# Minibinder variants against a DUF4258 domain-containing protein

The target is a DUF4258 domain-containing protein from Archaea.

Target sequence: MNYKDKVIGKFKKYDKIEIIITAHAKVQAEYRGISTDEIIENILNPKRLYYAGKQESSNIYEEKYDCYFGYSKTQCHRYVLAINRHCIVCTVIKVNRRWQREVEKRYERL

Starting binder sequence: NKIMKIKEEMKKKVRAVYLDVIDKVKNGEEPDVKESAQKFKNLQKEGVSLFKDIGISEFEGKNLFDEAADEVDDALDKEQ

Co-folded model of the target and the binder:
Amino acid sequence: MNYKDKVIGKFKKYDKIEIIITAHAKVQAEYRGISTDEIIENILNPKRLYYAGKQESSNIYEEKYDCYFGYSKTQCHRYVLAINRHCIVCTVIKVNRRWQREVEKRYERL
Amino acid sequence: NKIMKIKEEMKKKVRAVYLDVIDKVKNGEEPDVKESAQKFKNLQKEGVSLFKDIGISEFEGKNLFDEAADEVDDALDKEQ
Repeated sequence: MNYKDKVIGKFKKYDKIEIIITAHAKVQAEYRGISTDEIIENILNPKRLYYAGKQESSNIYEEKYDCYFGYSKTQCHRYVLAINRHCIVCTVIKVNRRWQREVEKRYERL
Repeated sequence: NKIMKIKEEMKKKVRAVYLDVIDKVKNGEEPDVKESAQKFKNLQKEGVSLFKDIGISEFEGKNLFDEAADEVDDALDKEQ
């Protein structure tokens, strides 16, 4: 199920200071050449958001989403976001391959 | 097979870098983000070299390493 529209609605409620990037995610971003500004821009102006898959969360007060931001047929940014009072960026991945079929396989097997 | 053995070796090393960052945060220490990212770049080069030794191109070797790193990321997310 694609949660894109729901997640976009949640993003509209945040400003920049409510987006927190974990130390783990900062390492991932640095390794992949993705600036923190670019991550924040994709969240606050989510025009690239193609797909959001819901993940299980151990905390009933947060919702966890696996968000795919499309740059081309062969490149996207994938952010795992924990959404509660803050938007926490838990994971940052750059996918450099045909990714839209991978999204469908990952979330249609359920 | 040789590809899976290399992937599993790389996953162990990638996991160790992430666990060090996580442990520093838990202990109230400031992790050095650029240093840790450089460790990942060095691990990617190591993995690419190992894949090249068994006939895998540089491009495909980078993809295989990134897949292994993604698997570690997914596993650590579930453990958090």

All structures and changes in binding described here are computed predictions, and none has been confirmed by measurement.

## Helix 3 and the target's arginines

The first candidate puts E67G into the starting design, our initial reference. Glu67, on binder helix 3, only grazes target Arg97. The two designs rank about the same. Gly67 has no lasting contact and binder Asp70 loses its packing on target Ile93, so neither contact appears to contribute much here.

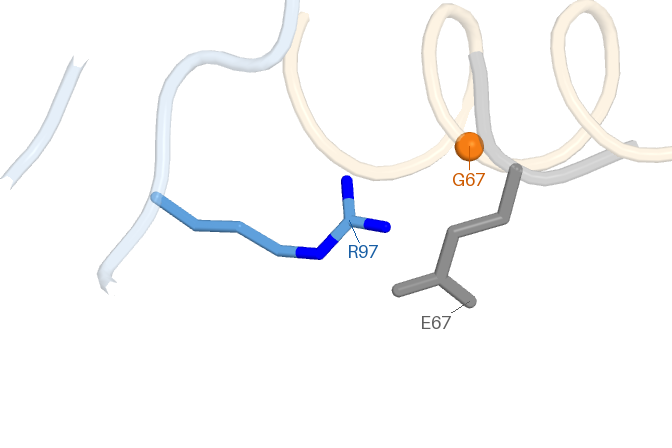
E67G beside target Arg97, with the old side chain in gray, the new one in orange and target residues in blue. These views use one predicted model apiece and draw its polar contacts as dashes; the discussion ignores those that don't recur across predictions.

D74E lengthens a binder side chain that forms salt bridges with target Arg78 and Arg106. The prediction is essentially unchanged, so Asp74 stays. Glu74 makes the same bridges, probably because the flexible arginines can accommodate an extra methylene.

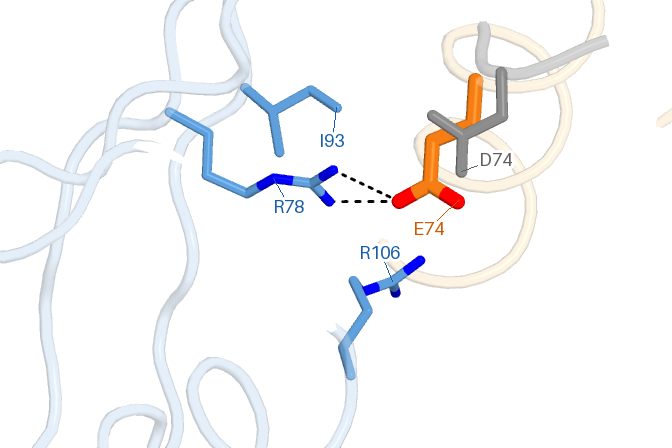
D74E with target Arg78, Ile93 and Arg106.

## Around target Tyr31 and Arg32

On binder helix 2, A37W replaces an alanine that sits against target Glu30 and Tyr31. This candidate ranks far worse. It cannot be placed on the target with confidence, so there are no new contacts to interpret. A likely cause is that an indole cannot fit where a methyl group lies against the target helix.

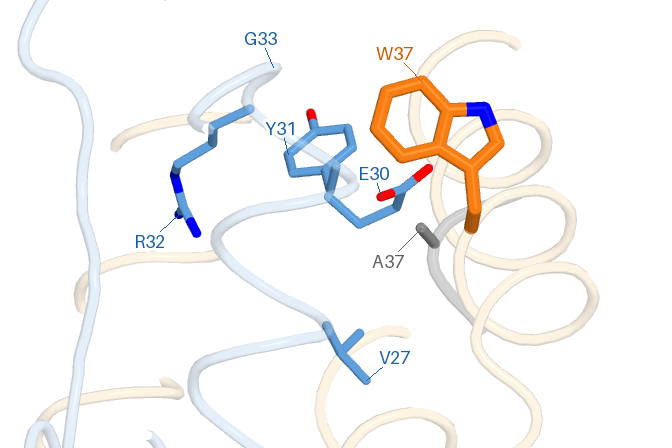
A37W laid onto the earlier design's pose, with target Val27, Glu30, Tyr31 and Arg32.

Further along that helix, Gln44 hydrogen bonds to target Tyr31, and Q44K makes it a lysine. The result is level with the reference. Lys44 only brushes the tyrosine, and binder Asp70 again comes off target Ile93. The hydrogen bond seems dispensable in this setting.

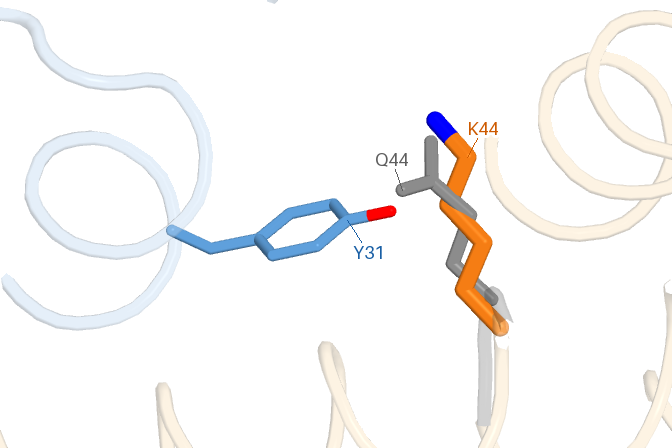
Q44K next to target Tyr31.

The next candidate combines S36L and D73P. Binder Ser36 rests on target Val27, while binder Asp73 hydrogen bonds to target Gln28, forms a salt bridge with Arg32 and packs against Thr91 and Ile93. Together the mutations are computed to be about neutral, and neither is kept. Leu36 still meets Val27, but Pro73 touches only Thr91. Binder Val21 also shifts from target Val27 to His24, and binder Asp77 loses a backbone hydrogen bond with target Lys64. The contacts do not explain why these losses, and a proline in a helix, are tolerated.

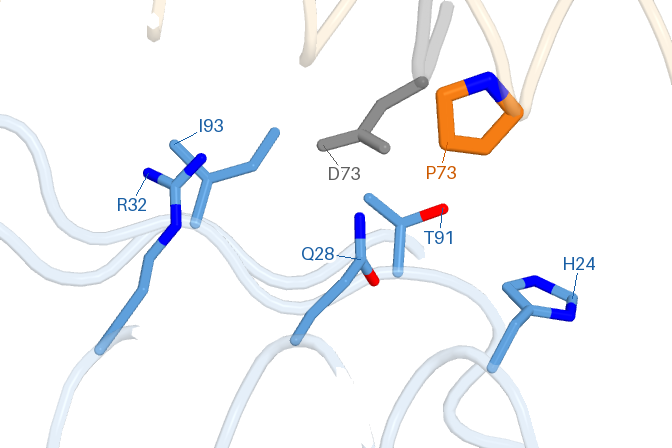
D73P with target His24, Gln28, Arg32, Thr91 and Ile93.

A69R changes an alanine on binder helix 3 that makes only glancing contact with target Arg32. It comes out far behind in the prediction, with no reliable bound arrangement. A long, positive side chain beside a target arginine could cause both crowding and charge repulsion.

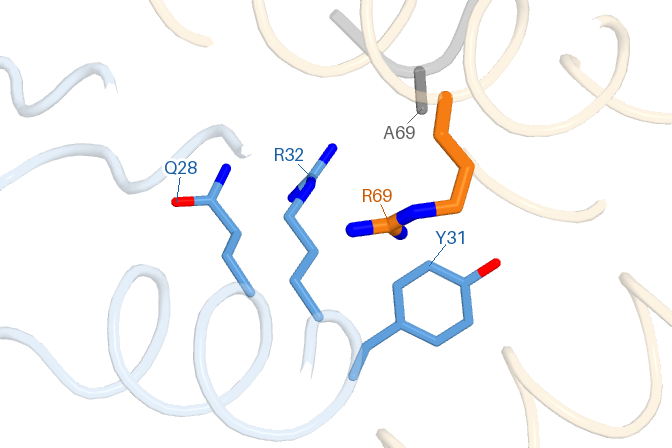
A69R near target Gln28, Tyr31 and Arg32.

The neighboring binder residue, Asp70, forms a salt bridge with target Arg32 and lies against Ile93. D70N removes its charge while keeping nearly the same shape. This candidate ranks better and becomes the reference. Asn70 holds Arg32 through a hydrogen bond and stays on Ile93, and binder Asp77 gains a hydrogen bond to target Gln55. The reason is not obvious, but a neutral amide may be easier to bury beside an isoleucine, especially on a helix already crowded with acids.

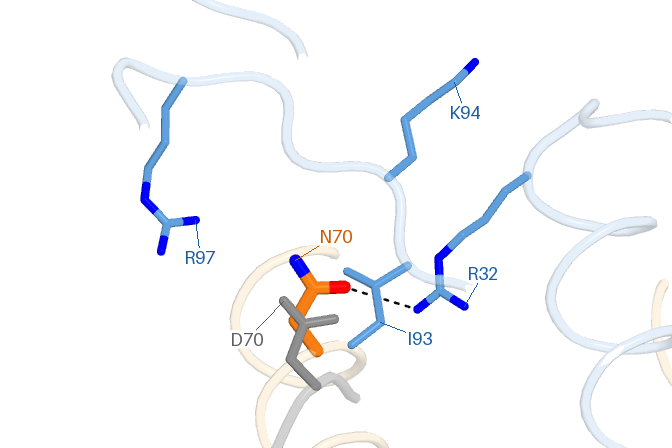
D70N with target Arg32, Ile93, Lys94 and Arg97.

## The contact faces of helices 2 and 3

With Asn70 in place, S36K and D74T alter the binder serine on target Val27 and the aspartate paired with target Arg78 and Arg106. The ranking hardly moves, and the reference stands. Lys36 keeps the Val27 contact, while Thr74 trades the salt bridges for a hydrogen bond to Arg78. A charge at position 74 may be optional, though the two mutations could offset each other.

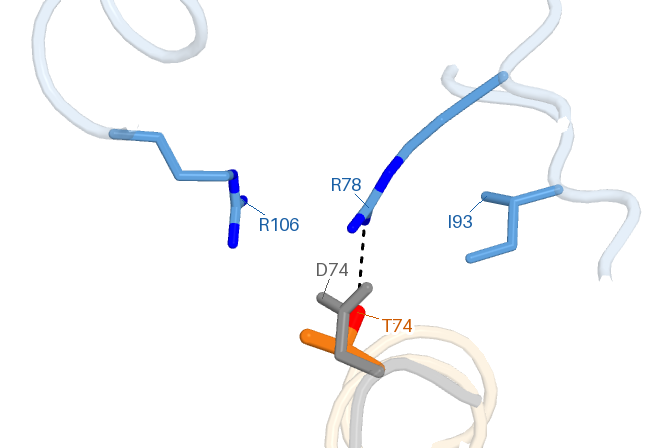
D74T with target Arg78, Ile93 and Arg106.

Another pair is A37I with N70D. Binder Ala37 lies against target Glu30 and Tyr31, and binder Asn70 contacts target Arg32 and Ile93. The combination is computed to be strongly unfavorable, and it yields no trustworthy model of the complex. Asp70 has already ranked below Asn70, but the starting design docks with it. That casts suspicion on the bulkier residue at 37, in line with A37W, although this candidate does not isolate it.

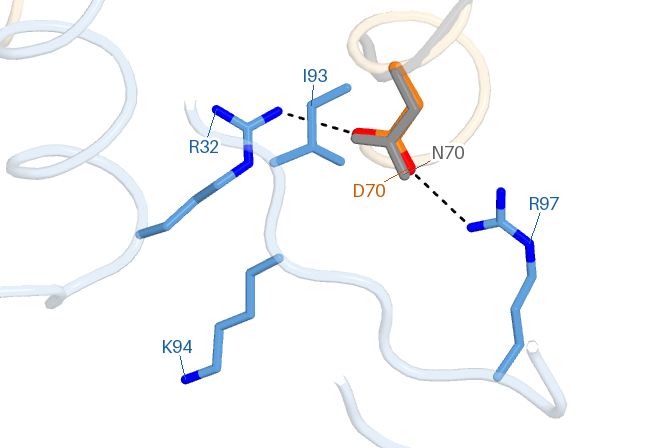
N70D with target Arg32, Ile93, Lys94 and Arg97.

D74E now appears in the Asn70 background, where binder Asp74 still pairs with target Arg78 and Arg106. It comes out neither ahead nor behind and is not carried forward. Glu74 preserves the salt bridges, again suggesting that the length of this acid matters little.

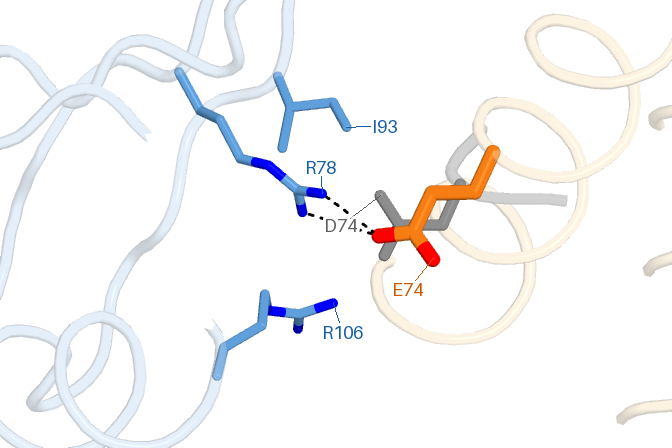
D74E among target Arg78, Ile93 and Arg106.

## Helix 1 and the surface around target His24

Y18M and K34H come together. In the reference, Tyr18 on binder helix 1 leans on target Gln28, and Lys34 on binder helix 2 scarcely reaches target Glu30. The candidate comes out far ahead in the prediction, and both mutations enter the reference.

Met18 packs across target His24, Val27 and Gln28, and His34 hydrogen bonds to Glu30. Binder Ile22, Asp73 and Asp77 gain packing on target His24, Gln28 and Thr91, respectively. Meanwhile binder Val33 leaves target Glu30, and Asp77 loses its backbone hydrogen bond with target Lys64. A flexible methionine may follow the target helix more closely than a rigid ring, but this comparison cannot divide the credit between the mutations.

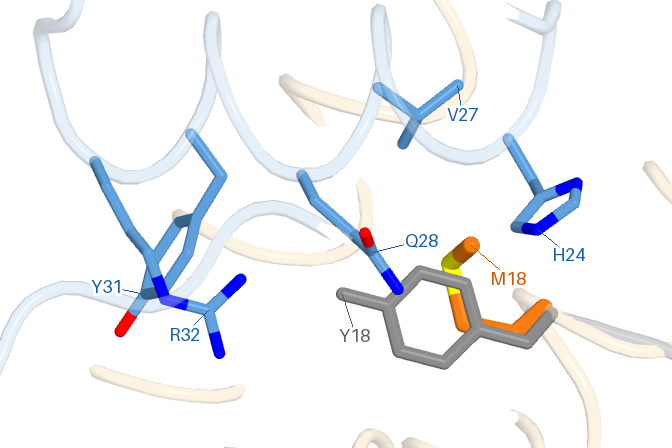
Y18M with target His24, Val27, Gln28, Tyr31 and Arg32.

M18Y with D74I replaces the binder methionine spanning target His24, Val27 and Gln28, along with the aspartate bridging target Arg78 and Arg106. This pair ranks far worse. Tyr18 reaches only Gln28, and Ile74 packs against target Arg78 and Ile93. Binder Asp77 loses its hydrogen bond to target Gln55 and its packing on Thr91, although binder Glu67 gains a salt bridge to target Arg97. Poorer packing at 18 is a plausible cause, but either mutation could contribute.

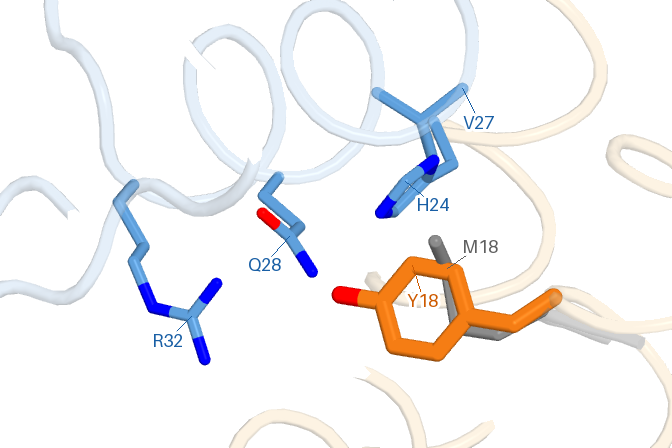
M18Y with target His24, Val27, Gln28 and Arg32.

One helical turn from Met18, binder Ile22 packs against target His24, and I22S makes it small and polar. The mutation is computed to be favorable, giving a new reference. Ser22 hydrogen bonds to His24, which suggests that this side of the imidazole is better served by a polar partner. Elsewhere, binder Gln44 gains packing on target Tyr31, while binder Val21 and Phe40 lose contact with target His24 and Val27, respectively.

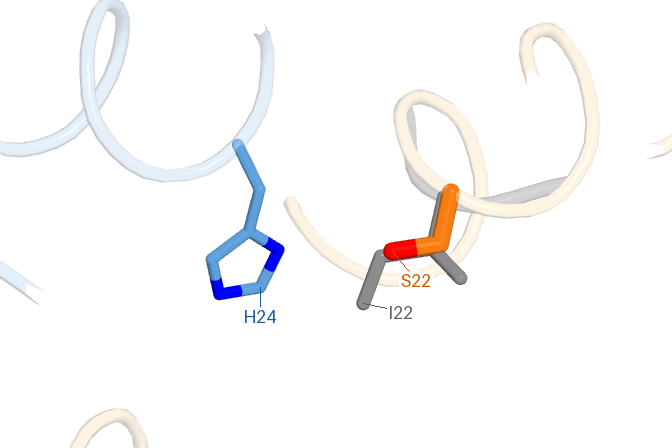
I22S beside target His24.

M18Y is then made alone, again replacing the side chain that covers target His24, Val27 and Gln28. It falls far behind the reference in the prediction. Tyr18 touches His24 and Gln28 and makes a backbone hydrogen bond with His24, but misses Val27. Binder Val21 also loses Val27 as Phe40 regains it, and binder Gln44 and Asp77 lose packing on target Tyr31 and Thr91. Since His34 is unchanged, this isolates a large predicted advantage for Met18, probably from its closer fit around Val27.

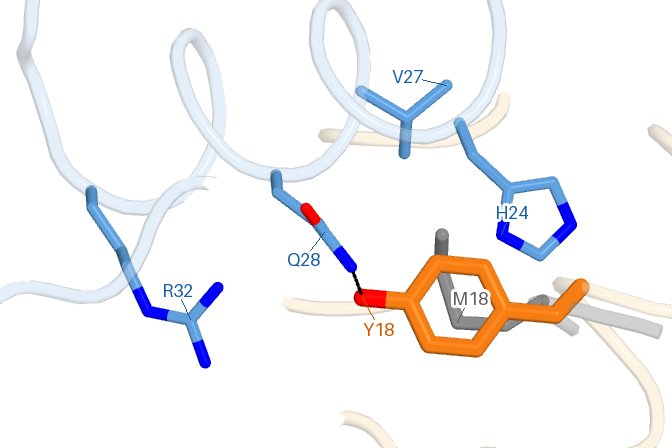
M18Y against target His24, Val27, Gln28 and Arg32.

## Packing near target Val27 and Ile93

V33A trims a valine on binder helix 2 that rests on target Lys26 and Val27. The candidate ranks worse. Ala33 still touches both, presumably with less nonpolar surface buried. Binder Ala37 gains contact with target Tyr31 while binder Gln44 loses its hold on that ring, so the helix may also settle differently.

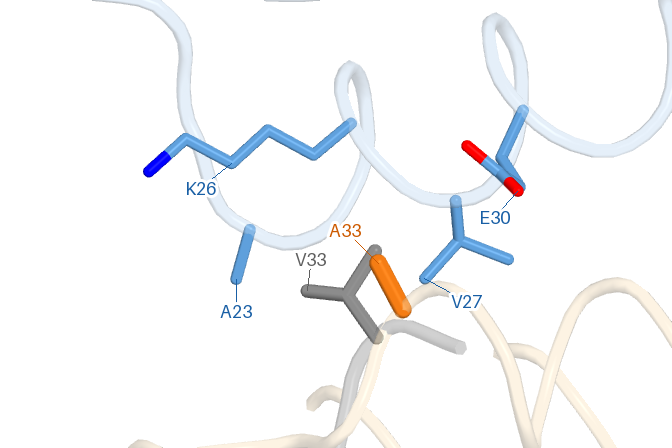
V33A with target Ala23, Lys26, Val27 and Glu30.

D74M puts a nonpolar chain in place of the binder acid that pairs with target Arg78 and Arg106. The prediction shows no real difference, and Asp74 remains. Met74 lies against target Arg78, Val80 and Ile93, and binder Lys78 is no longer close to the like charge of target Arg106. Binder Met18 and Val21 add contacts with target His24, while binder Asp77 loses target Gln55. New packing and reduced repulsion may make up for the missing salt bridges.

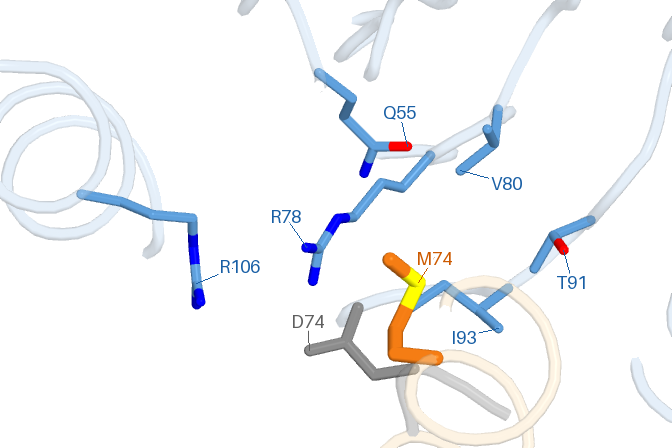
D74M with target Gln55, Arg78, Val80, Thr91, Ile93 and Arg106.

In the current reference, binder Asn70 hydrogen bonds to target Arg32 and the backbone of Lys94, and packs against Ile93. Replacing it through N70M is computed to be unfavorable. Met70 keeps only the Ile93 contact. Binder Asp73 also loses its packing on target Gln28, and binder Asp77 lets go of target Thr91. The site appears to reward hydrogen bonding, and an amide can donate a hydrogen bond as well as accept one, unlike a methionine side chain or a charged aspartate.

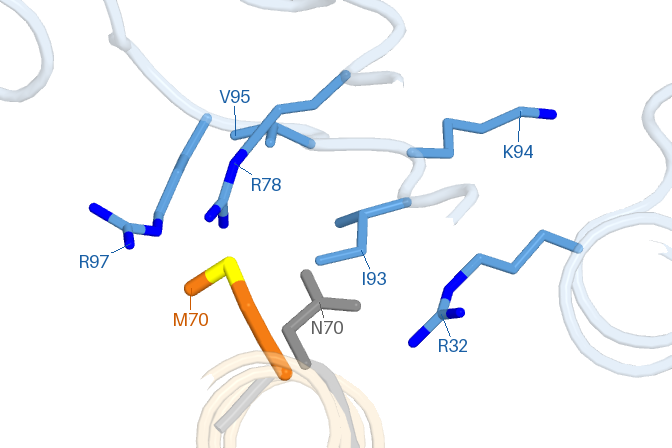
N70M with target Arg32, Ile93, Lys94 and Val95.

V33A is also paired with F65L. Binder Val33 sits on target Lys26 and Val27, and Phe65 on binder helix 3 meets target Tyr31. This candidate comes out behind in the prediction. Ala33 retains only Val27, and Leu65 makes no persistent contact. Binder Lys41 loses its packing on Tyr31 and Gln44 its hydrogen bond, among other shifts. Thinner packing is a likely cause, but V33A ranks worse by itself, so the cost of F65L is uncertain.

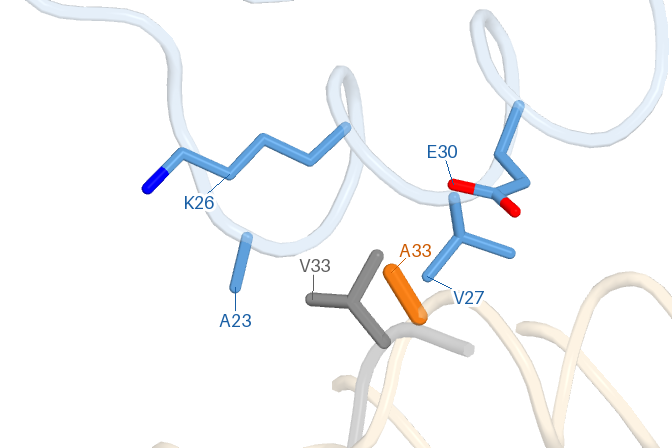
V33A near target Ala23, Lys26, Val27 and Glu30.

## The whole interface

The best design carries Y18M, I22S, K34H and D70N. It ranks far better than the start, and its interface is predicted with confidence.

Final binder sequence: NKIMKIKEEMKKKVRAVMLDVSDKVKNGEEPDVHESAQKFKNLQKEGVSLFKDIGISEFEGKNLFDEAANEVDDALDKEQ

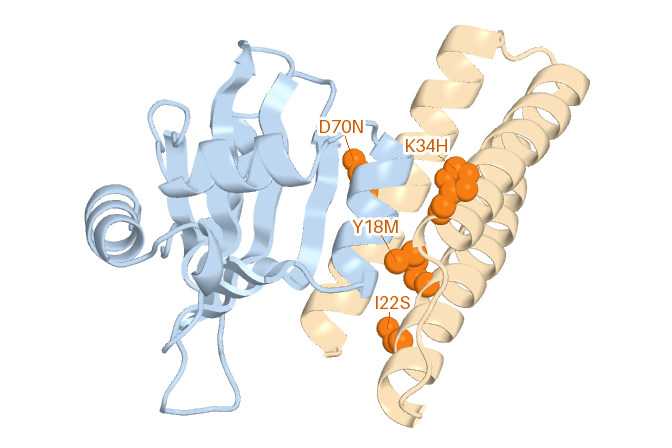
The final complex, with the target in pale blue, the binder in pale orange and side chains that differ from the start as orange spheres.

Along the target helix from Ala23 to Arg32, the predictions favor close packing with well-placed polar partners. The clearest preference is for flexible, nonpolar methionine over tyrosine at binder position 18. They also favor a small hydrogen-bonding residue at 22, facing target His24, and valine over alanine at 33. Binder His34 hydrogen bonds to target Glu30, and binder Phe40, Lys41, Gln44, Phe65 and Asp66 surround target Tyr31, though none of these is individually shown to be necessary.

Between target Arg32 and the strand carrying Ile93 and Lys94, a neutral amide at binder position 70 is predicted to do better than aspartate or methionine. Binder Asp73 and Asp77 extend the modelled polar network, while position 74 accepts either acid or methionine, and positions 44 and 67 tolerate the mutations tried.

The main thing the predictions argue against is added bulk at binder Ala37 and Ala69. Every candidate that enlarges either one ranks far worse, so both are best kept small.